The starting design is an antibody Fv set against Gp10 protein from Eubacterium.

Target: MTLSDLIYKLTEDIPNIFESWYRQELDKTHGVFQQISEEPQVYADGYYDSVEHTYRFDVFSSSIDEADAVMKKIRAALESGGFIWQGTQFEYLSEIDYYHNSQKFLILTEENNG

Starting design: VH: EVQLVESGGGLVQPKGSLKLSCAASGFTFSGRSMNWVRQAPGKGLEWVARIDTLGDRYVTYYADSVKDRFTISRDDSQSMLYLQMNNLKTEDTAMYYCVRGRSFYWGQGTSVTVSS VL: DIQMTQSPASLSASVGETVTITCRASGNIGRSLAWFQQKQGKSPQLLVYNAKRLLDGVPSRFSGSGSGTQYSLKINSLQPEDFGSYYCQHSDWDSWTFGGGTKLEIK

Here is the predicted structure of the unmutated complex.
């Protein structure tokens, strides 16, 4: 099961969550996510047996209450699947009258260079 | 293994009532939204209803075609999903599926026939 | 409510052919679209989610495309196990909507 499949499964109760780098052209509450980095956990000899994946989730809504509710649902869902919350930032997009929150999550996978 | 097993289907007369059940196992039932989807013989899929979790205050949603006639409910202590169907019509004749969330897991279905 | 118009309603094809099934939404659904396969006598199974994302384990001969109101499922080099019915599905906060379905039959 890929990390994308895992995220889709974990967020199955949250509609309109898309794997994309950009806000969707959708006039409804929605979220986008992407992997923003991979980092091997390297030992002194250059060997690694795990990789750190960082994901960014962005929620857009015309309703501050809906944005907050979706943000909390995403966090709870991802934490239940082994993701580690790294913080949340909040923004109001005045040009489109939208609320935006941005959350980062970390997950480790077993991967090696052997 | 995730399993969803529907029961309670059968033959019923128009304006009659029937209650469907779905027994869930292999996952934390109380943490997942649950749905009913139906399929009339030789026809396509039609979403019927959804019930959210306790964390979302058990909010329910219904297709317009069944609103005010059907009631979705759940018993988290027994991992059971229900569909109470009242004032049944011939167009309610279908296979009824229990579906977890929106994505991976469907039951085998239970057949409902509404006929005079 | 969003309505999904799926075409064609039925399609005959031979093993080895390439087919395309389409869904049109009555409004912008933002790629909130999934494709399901249903073999006769079986429950539907998810193939594609978020318009383009193949579920792990689904053969690469399947591909999804589209955005806005227009979406497609393409099946390259049909295999005997691919015959059956296909449905697109949109999910929203308060409802799900399925397309009318496409029955894919062996020619």
């Amino acid at each position: 099961m890929t990390l994308s499949d895992l995220i889709y499964k974990l967020t199955e109760d949250i509609p309109n969550i898309f794997e994309s780098w950009y806000r969707q052209e959708l006039d409804k509450t929605h979220g986008v996510f992407q992997q923003i980095s991979e980092e091997p956990q390297v030992y002194a000899d250059g060997y690694y047996d795990s990789v750190e994946h960082t994901y960014r989730f962005d929620v857009f809504s015309s309703s501050i209450d809906e944005a907050d509710a979706v943000m909390k649902k995403i966090r709870a869902a991802l934490e239940s699947g082994g993701f580690i919350w790294q913080g949340t930032q909040f923004e109001y997009l005045s040009e489109i009258d939208y609320y935006h929150n941005s959350q980062k999550f970390l997950i480790l996978t077993e991967e090696n260079n052997g | 293994e995730v399993q969803l097993v529907e029961s309670g289907g059968g033959l019923v007369q128009p304006k009659g009532s029937l209650k469907l059940s779905c027994a869930a196992s292999g996952f934390t039932f109380s943490g997942r939204s649950m749905n009913w989807v139906r399929q009339a013989p030789g026809k396509g899929l039609e979403w019927v209803a959804r019930i959210d979790t306790l964390g979302d205050r058990y909010v329910t949603y219904y297709a317009d075609s069944v609103k005010d006639r059907f009631t979705i409910s759940r018993d988290d202590s027994q991992s059971m999903l229900y569909l109470q169907m009242n004032n049944l019509k011939t167009e309610d004749t279908a296979m009824y599926y229990c579906v977890r969330g929106r994505s991976f897991y469907w039951g085998q279905g239970t057949s409902v026939t509404v006929s005079s | 409510d969003i309505q999904m118009t799926q075409s064609p309603a039925s399609l005959s094809a031979s093993v080895g052919e390439t087919v395309t099934i389409t869904c049109r939404a009555s409004g912008n659904i933002g790629r909130s679209l999934a494709w399901f396969q249903q073999k006769q006598g079986k429950s539907p199974q998810l193939l594609v989610y978020n318009a383009k994302r193949l579920l792990d384990g689904v053969p690469s001969r399947f591909s999804g495309s589209g955005s806005g109101t227009q979406y497609s499922l393409k099946i390259n080099s049909l295999q005997p196990e691919d015959f059956g019915s296909y449905y697109c599905q949109h999910s929203d906060w308060d409802s799900w909507t399925f397309g009318g379905g496409t029955k894919l039959e062996i020619k």

Residues are numbered sequentially along each chain, without an antibody numbering scheme. Every structure and binding outcome here is predicted from a model, and none is measured.

Heavy-chain CDR-H3 lies against the target's helical Y8 and K9 and the following loop, where E12 pairs with heavy-chain R32 and R100. The light chain covers target D5 and F18 and reaches K28. Each mutant is built on, and compared with, the reference: the best design so far.

In light-chain CDR-L2, L54 grazes target D5, while D56 touches T2 and makes backbone hydrogen bonds with M1 and D5, near D5's like charge. Would light-chain L54→F + D56→E loosen the grip?

Result: Yes, the predicted grip loosens greatly, and no reliable pose emerges. Glutamate keeps the repelling charge and phenylalanine adds bulk; either could disturb this loop.

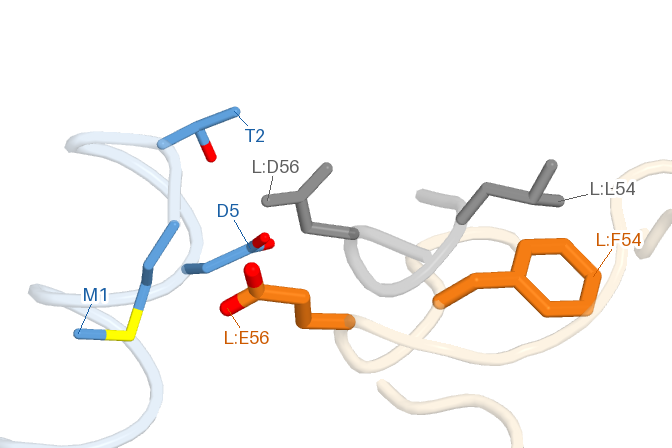
Light-chain L54→F + D56→E near target M1, T2 and D5, with old side chains gray, new ones orange and target residues blue. Only one of the repeated predictions is pictured each time, with dashes for its possible hydrogen bonds; some don't hold up in repeat predictions, and the text doesn't count them.

Heavy-chain G101 (CDR-H3) skims target E12 and D13, and light-chain G30 (CDR-L1) skims F18, Q24 and L26. Does heavy-chain G101→H + light-chain G30→Y reduce affinity?

Result: Yes, predicted affinity drops sharply, leaving the placement uncertain. Rings may not fit where glycines sat, or the loops may need glycine's flexibility.

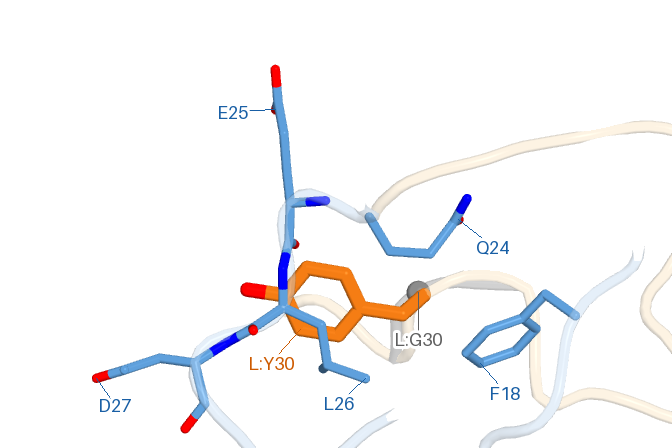
Light-chain G30→Y, overlaid on the earlier pose, near target F18, Q24 and L26.

Heavy-chain S103 (CDR-H3) has no lasting target contact, and light-chain R31 (CDR-L1) brushes target F18 and Q24. What follows from heavy-chain S103→T + light-chain R31→Y?

Result: Enhanced predicted binding, so this mutant becomes the reference. Y31 rests against F18 and Q24, while T103 still makes no steady contact. A ring plausibly suits F18 better than a charge, though neither mutation is tested alone.

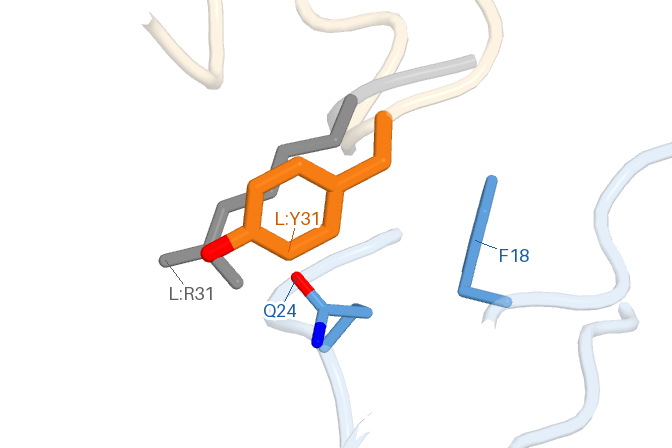
Light-chain R31→Y beside target F18 and Q24.

Heavy-chain R102 (CDR-H3) hydrogen-bonds to the backbone of target Y8, T11 and E12, and F104 leans on Y8 and K9. Does heavy-chain R102→D + F104→W make a worse binder?

Result: Yes, far worse in the prediction, with no dependable pose. Aspartate lacks arginine's reach and hydrogen-bond donors and brings negative charge toward E12. Tryptophan may also crowd the helix.

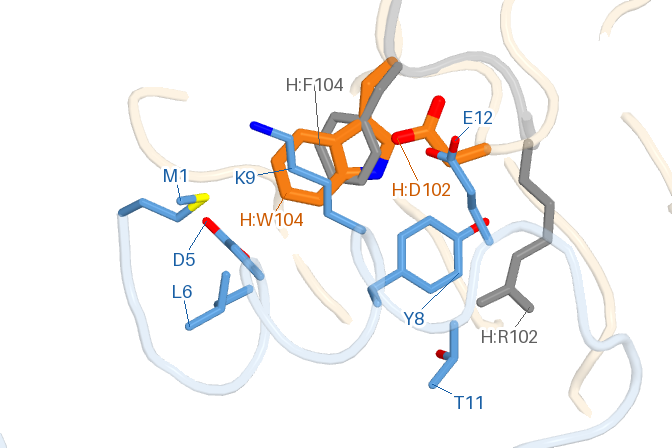
Heavy-chain R102→D + F104→W, overlaid on the earlier pose, near target Y8, K9, T11 and E12.

Light-chain G30 grazes target L26, and Y31 covers F18 and Q24. Which way does affinity move with light-chain G30→L + Y31→R?

Result: Steeply downward, as modelled. L30 meets L26, but R31 shifts to W21, and heavy-chain hydrogen bonds to K9, E12 and D13 disappear. Losing the ring at F18 may unsettle the wider interface.

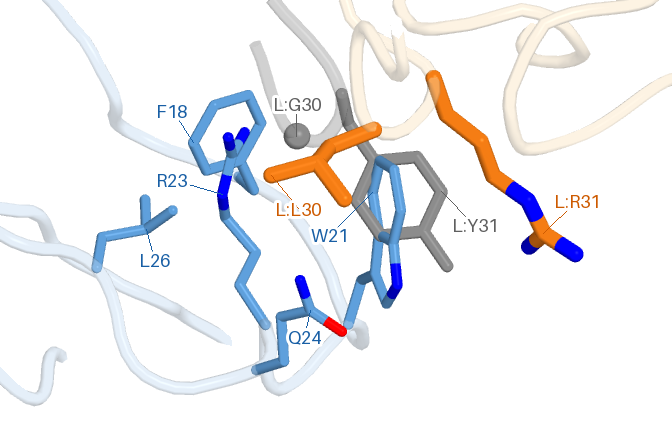
Light-chain G30→L + Y31→R near target F18, W21, Q24 and L26.

Heavy-chain F104 lies against target Y8 and K9, and light-chain Y31 against F18 and Q24. If built, would heavy-chain F104→E + light-chain Y31→R beat the reference?

Result: Probably not; it is predicted to fall far short. E104 forms a salt bridge with K9, but R31 only brushes F18, S20 and Q24. One charge pair apparently cannot replace two aromatic contacts.

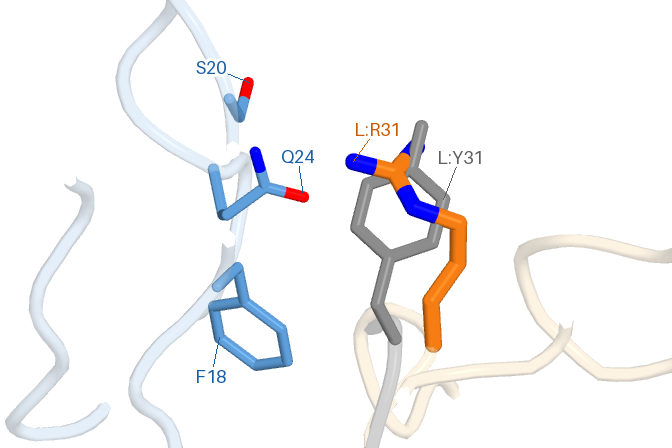
Light-chain Y31→R near target F18, S20 and Q24.

Heavy-chain D56 (CDR-H2) forms a salt bridge with target K73, and light-chain D92 (CDR-L3) forms one with K28. Would heavy-chain D56→F + light-chain D92→E lose grip?

Result: No, the computed grip stays about the same, and the reference stands. F56 lies along K73, which now pairs with heavy-chain D52. E92 keeps the K28 bridge and hydrogen-bonds to N16. Both lysines retain acidic partners, which may explain the tolerance.

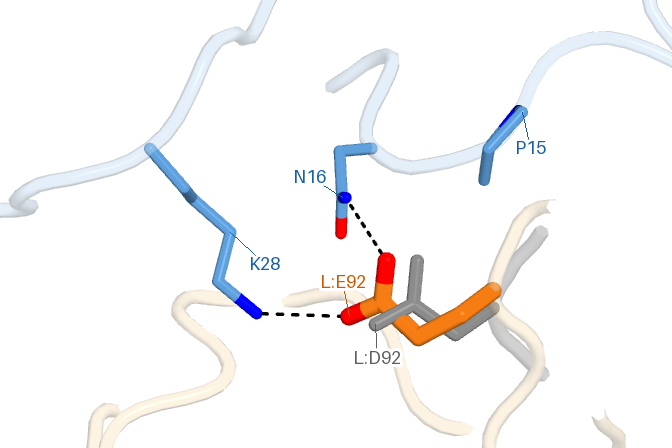
Light-chain D92→E near target P15, N16 and K28.

Heavy-chain Y105 (CDR-H3) touches and hydrogen-bonds to target K9, while light-chain Y31 meets F18 and Q24. Does heavy-chain Y105→V + light-chain Y31→R lower affinity?

Result: Yes, predicted affinity falls greatly, and the pose is unresolved. Valine has neither tyrosine's reach nor its hydroxyl, which may compound the loss of the ring at F18.

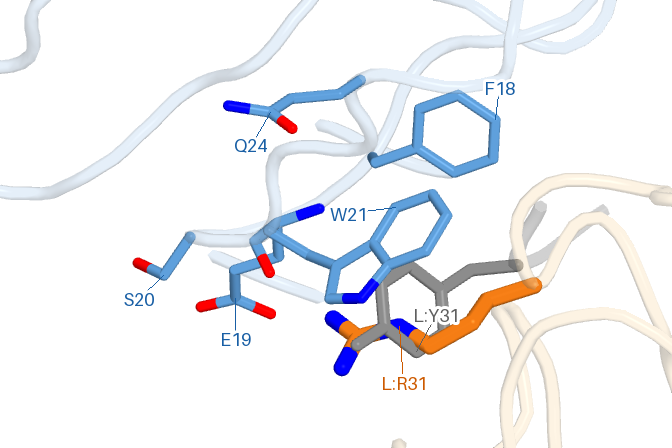
Light-chain Y31→R near target F18, S20 and Q24.

Light-chain G30 skims target L26. Light-chain Y49, a framework residue, sits against D5 and Y8 and hydrogen-bonds to S4 and D5. What does light-chain G30→P + Y49→N do to binding?

Result: Much reduced predicted binding, without a trustworthy pose. Asparagine is probably too short to span this stretch of helix, and proline could distort CDR-L1.

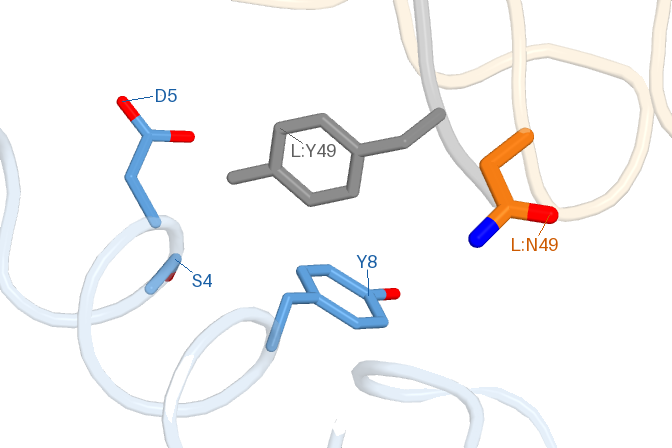
Light-chain Y49→N near target S4, D5 and Y8.

Heavy-chain F104 contacts target Y8 and K9, and light-chain L55 (CDR-L2) contacts D5. Is the binder worse after heavy-chain F104→Y + light-chain L55→E?

Result: Yes, it is expected to bind worse. Y104 moves to E12, E55 makes no steady contact, and heavy-chain R102 loses its bonds to the T11 and E12 backbone. The added hydroxyl may displace the ring, or D5 may repel the glutamate.

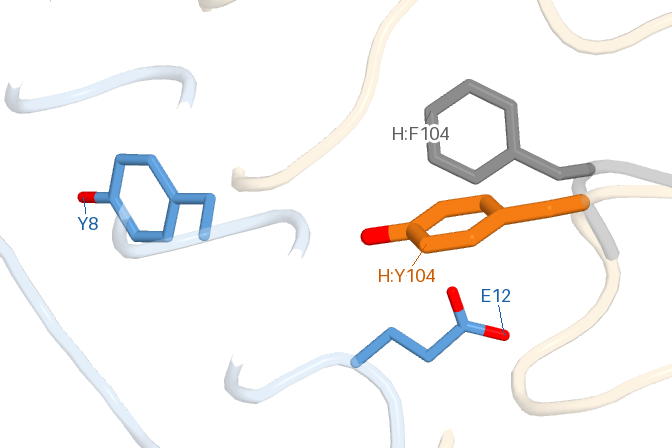
Heavy-chain F104→Y near target Y8 and E12, with the old binder overlaid on the new pose.

Heavy-chain F104 and light-chain Y31 present rings to target Y8 and F18, respectively. Where does affinity go with heavy-chain F104→S + light-chain Y31→R?

Result: Downward, in the model. S104 loses steady contact, and R31 hydrogen-bonds to Q24. Heavy-chain T103 now meets Y8, perhaps partly offsetting the missing rings.

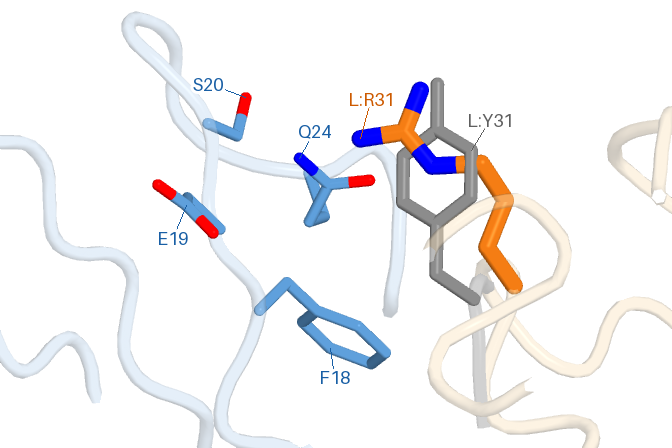
Light-chain Y31→R near target F18, S20 and Q24.

Heavy-chain L54 (CDR-H2) has no persistent target contact, while light-chain L55 rests on target D5. Would heavy-chain L54→E + light-chain L55→A outdo the reference?

Result: Probably not; the prediction falls short. Neither new residue holds a contact, and light-chain Y49 loses its bonds to the S4 and D5 backbone. Both replacements of L55 cost Y49 backbone bonding, suggesting that leucine helps seat it.

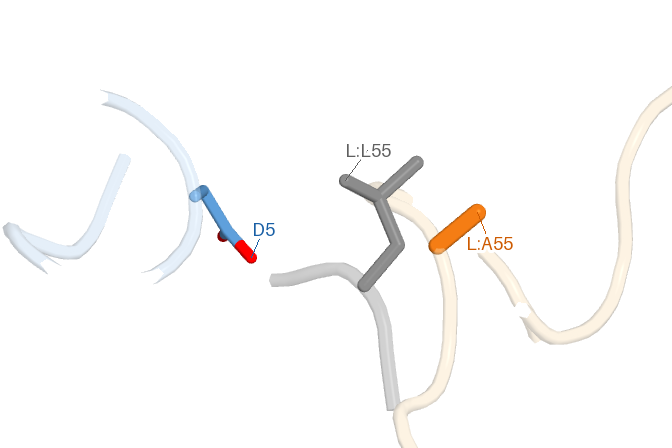
Light-chain L55→A near target D5.

Heavy-chain R100 (CDR-H3) forms a salt bridge with target E12, and light-chain L54 grazes D5. Would heavy-chain R100→Y + light-chain L54→F weaken the grip?

Result: Yes, the modelled grip weakens greatly, and no credible pose remains. Tyrosine cannot replace the charge pairing, but L54→F also appears in an earlier poor mutant, so the cause is ambiguous.

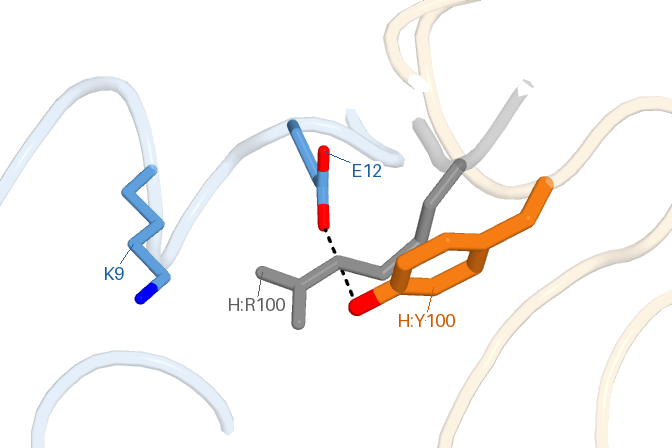
Heavy-chain R100→Y near target K9 and E12.

Light-chain I29 (CDR-L1) brushes target F18 and L26, and N50 (CDR-L2) now touches Y8. Does light-chain I29→M + N50→F reduce affinity?

Result: No, predicted affinity rises greatly, making this the reference. F50 nestles among Y8, F18 and F33, while M29 remains marginal. Heavy-chain R102 gains a bond to the I17 backbone, though heavy-chain R32 loses its E12 salt bridge. Filling the aromatic cluster is the likeliest explanation, but the mutations are not separated.

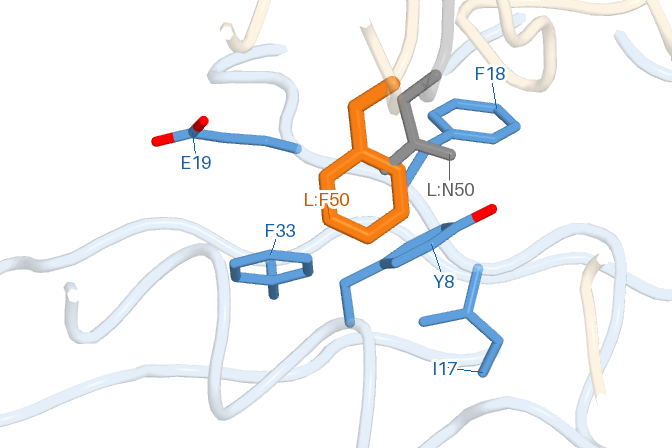
Light-chain N50→F among target Y8, F18 and F33.

Heavy-chain S33 (CDR-H1) makes a backbone hydrogen bond with target D13, and R102 bonds to the backbone of T11, I14 and I17. How does heavy-chain S33→R + R102→M affect binding?

Result: Sharply reduced predicted binding, with the pose in doubt. Methionine's side chain cannot donate those bonds, and arginine may be too large beside D13.

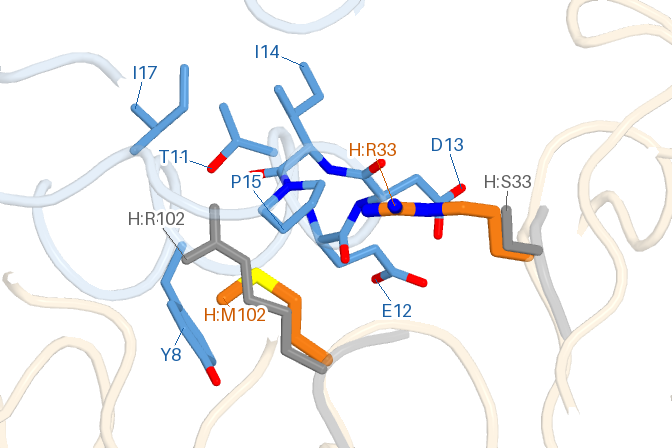
Heavy-chain S33→R + R102→M, overlaid on the earlier pose, near target T11, D13, I14 and I17.

Heavy-chain S33 adjoins target D13, and light-chain Y49 spans S4, D5 and Y8. Does heavy-chain S33→P + light-chain Y49→E give a poorer binder?

Result: Yes, much poorer by prediction, and no placement is convincing. Proline removes a backbone hydrogen-bond donor, while glutamate trades a ring for a charge that D5 probably repels.

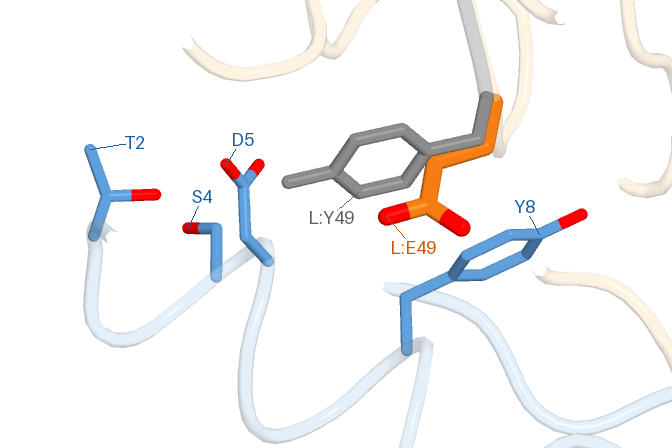
Light-chain Y49→E, overlaid on the earlier pose, near target S4, D5 and Y8.

Light-chain N28 (CDR-L1) touches target L26 and hydrogen-bonds to the E25 backbone, while Y49 bonds to S4 and D5. Which direction does affinity take with light-chain N28→L + Y49→M?

Result: Far downward, as computed, with no reliable pose. Both replacements lack the original polar groups, so lost hydrogen bonds are a plausible cause.

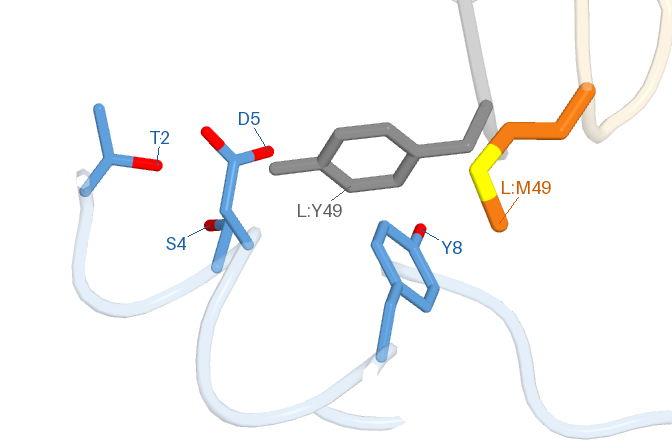
Light-chain Y49→M near target S4, D5 and Y8.

The best design carries heavy-chain S103→T and light-chain I29→M + R31→Y + N50→F. It is predicted to bind far better than the start, with a confidently modelled interface.

Final design: VH: EVQLVESGGGLVQPKGSLKLSCAASGFTFSGRSMNWVRQAPGKGLEWVARIDTLGDRYVTYYADSVKDRFTISRDDSQSMLYLQMNNLKTEDTAMYYCVRGRTFYWGQGTSVTVSS VL: DIQMTQSPASLSASVGETVTITCRASGNMGYSLAWFQQKQGKSPQLLVYFAKRLLDGVPSRFSGSGSGTQYSLKINSLQPEDFGSYYCQHSDWDSWTFGGGTKLEIK

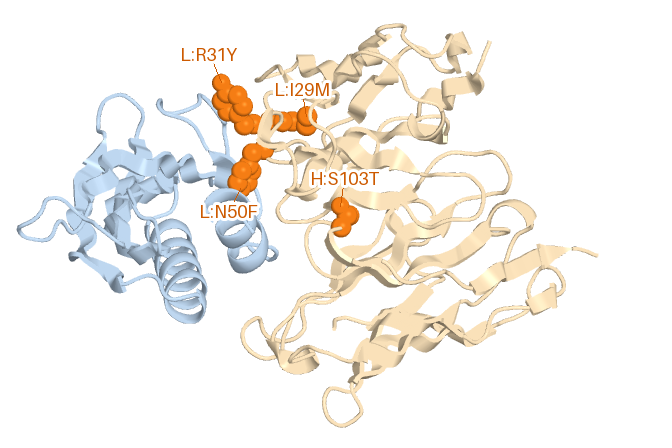
The final complex, with the target pale blue, the binder pale orange and side chains that differ from the start as orange spheres.

Because the mutations come in pairs, preferences at single positions remain inferences. The predictions favor aromatic side chains around target Y8, F18 and F33: phenylalanine at light-chain 50 and heavy-chain 104, and tyrosine at light-chain 31. On the helix at S4 and D5, they favor light-chain Y49, which offers both a ring and a hydroxyl, supported by L55. The target loop around E12 suits heavy-chain R102 for backbone bonds, R100 for charge pairing and a small serine at 33. Target K28 and K73 suit acidic partners, with some latitude in which residue supplies them.

The predictions disfavor replacing the interface glycines with bulky or rigid residues, adding acids near target D5 or E12, and exchanging well-seated rings for small or charged side chains.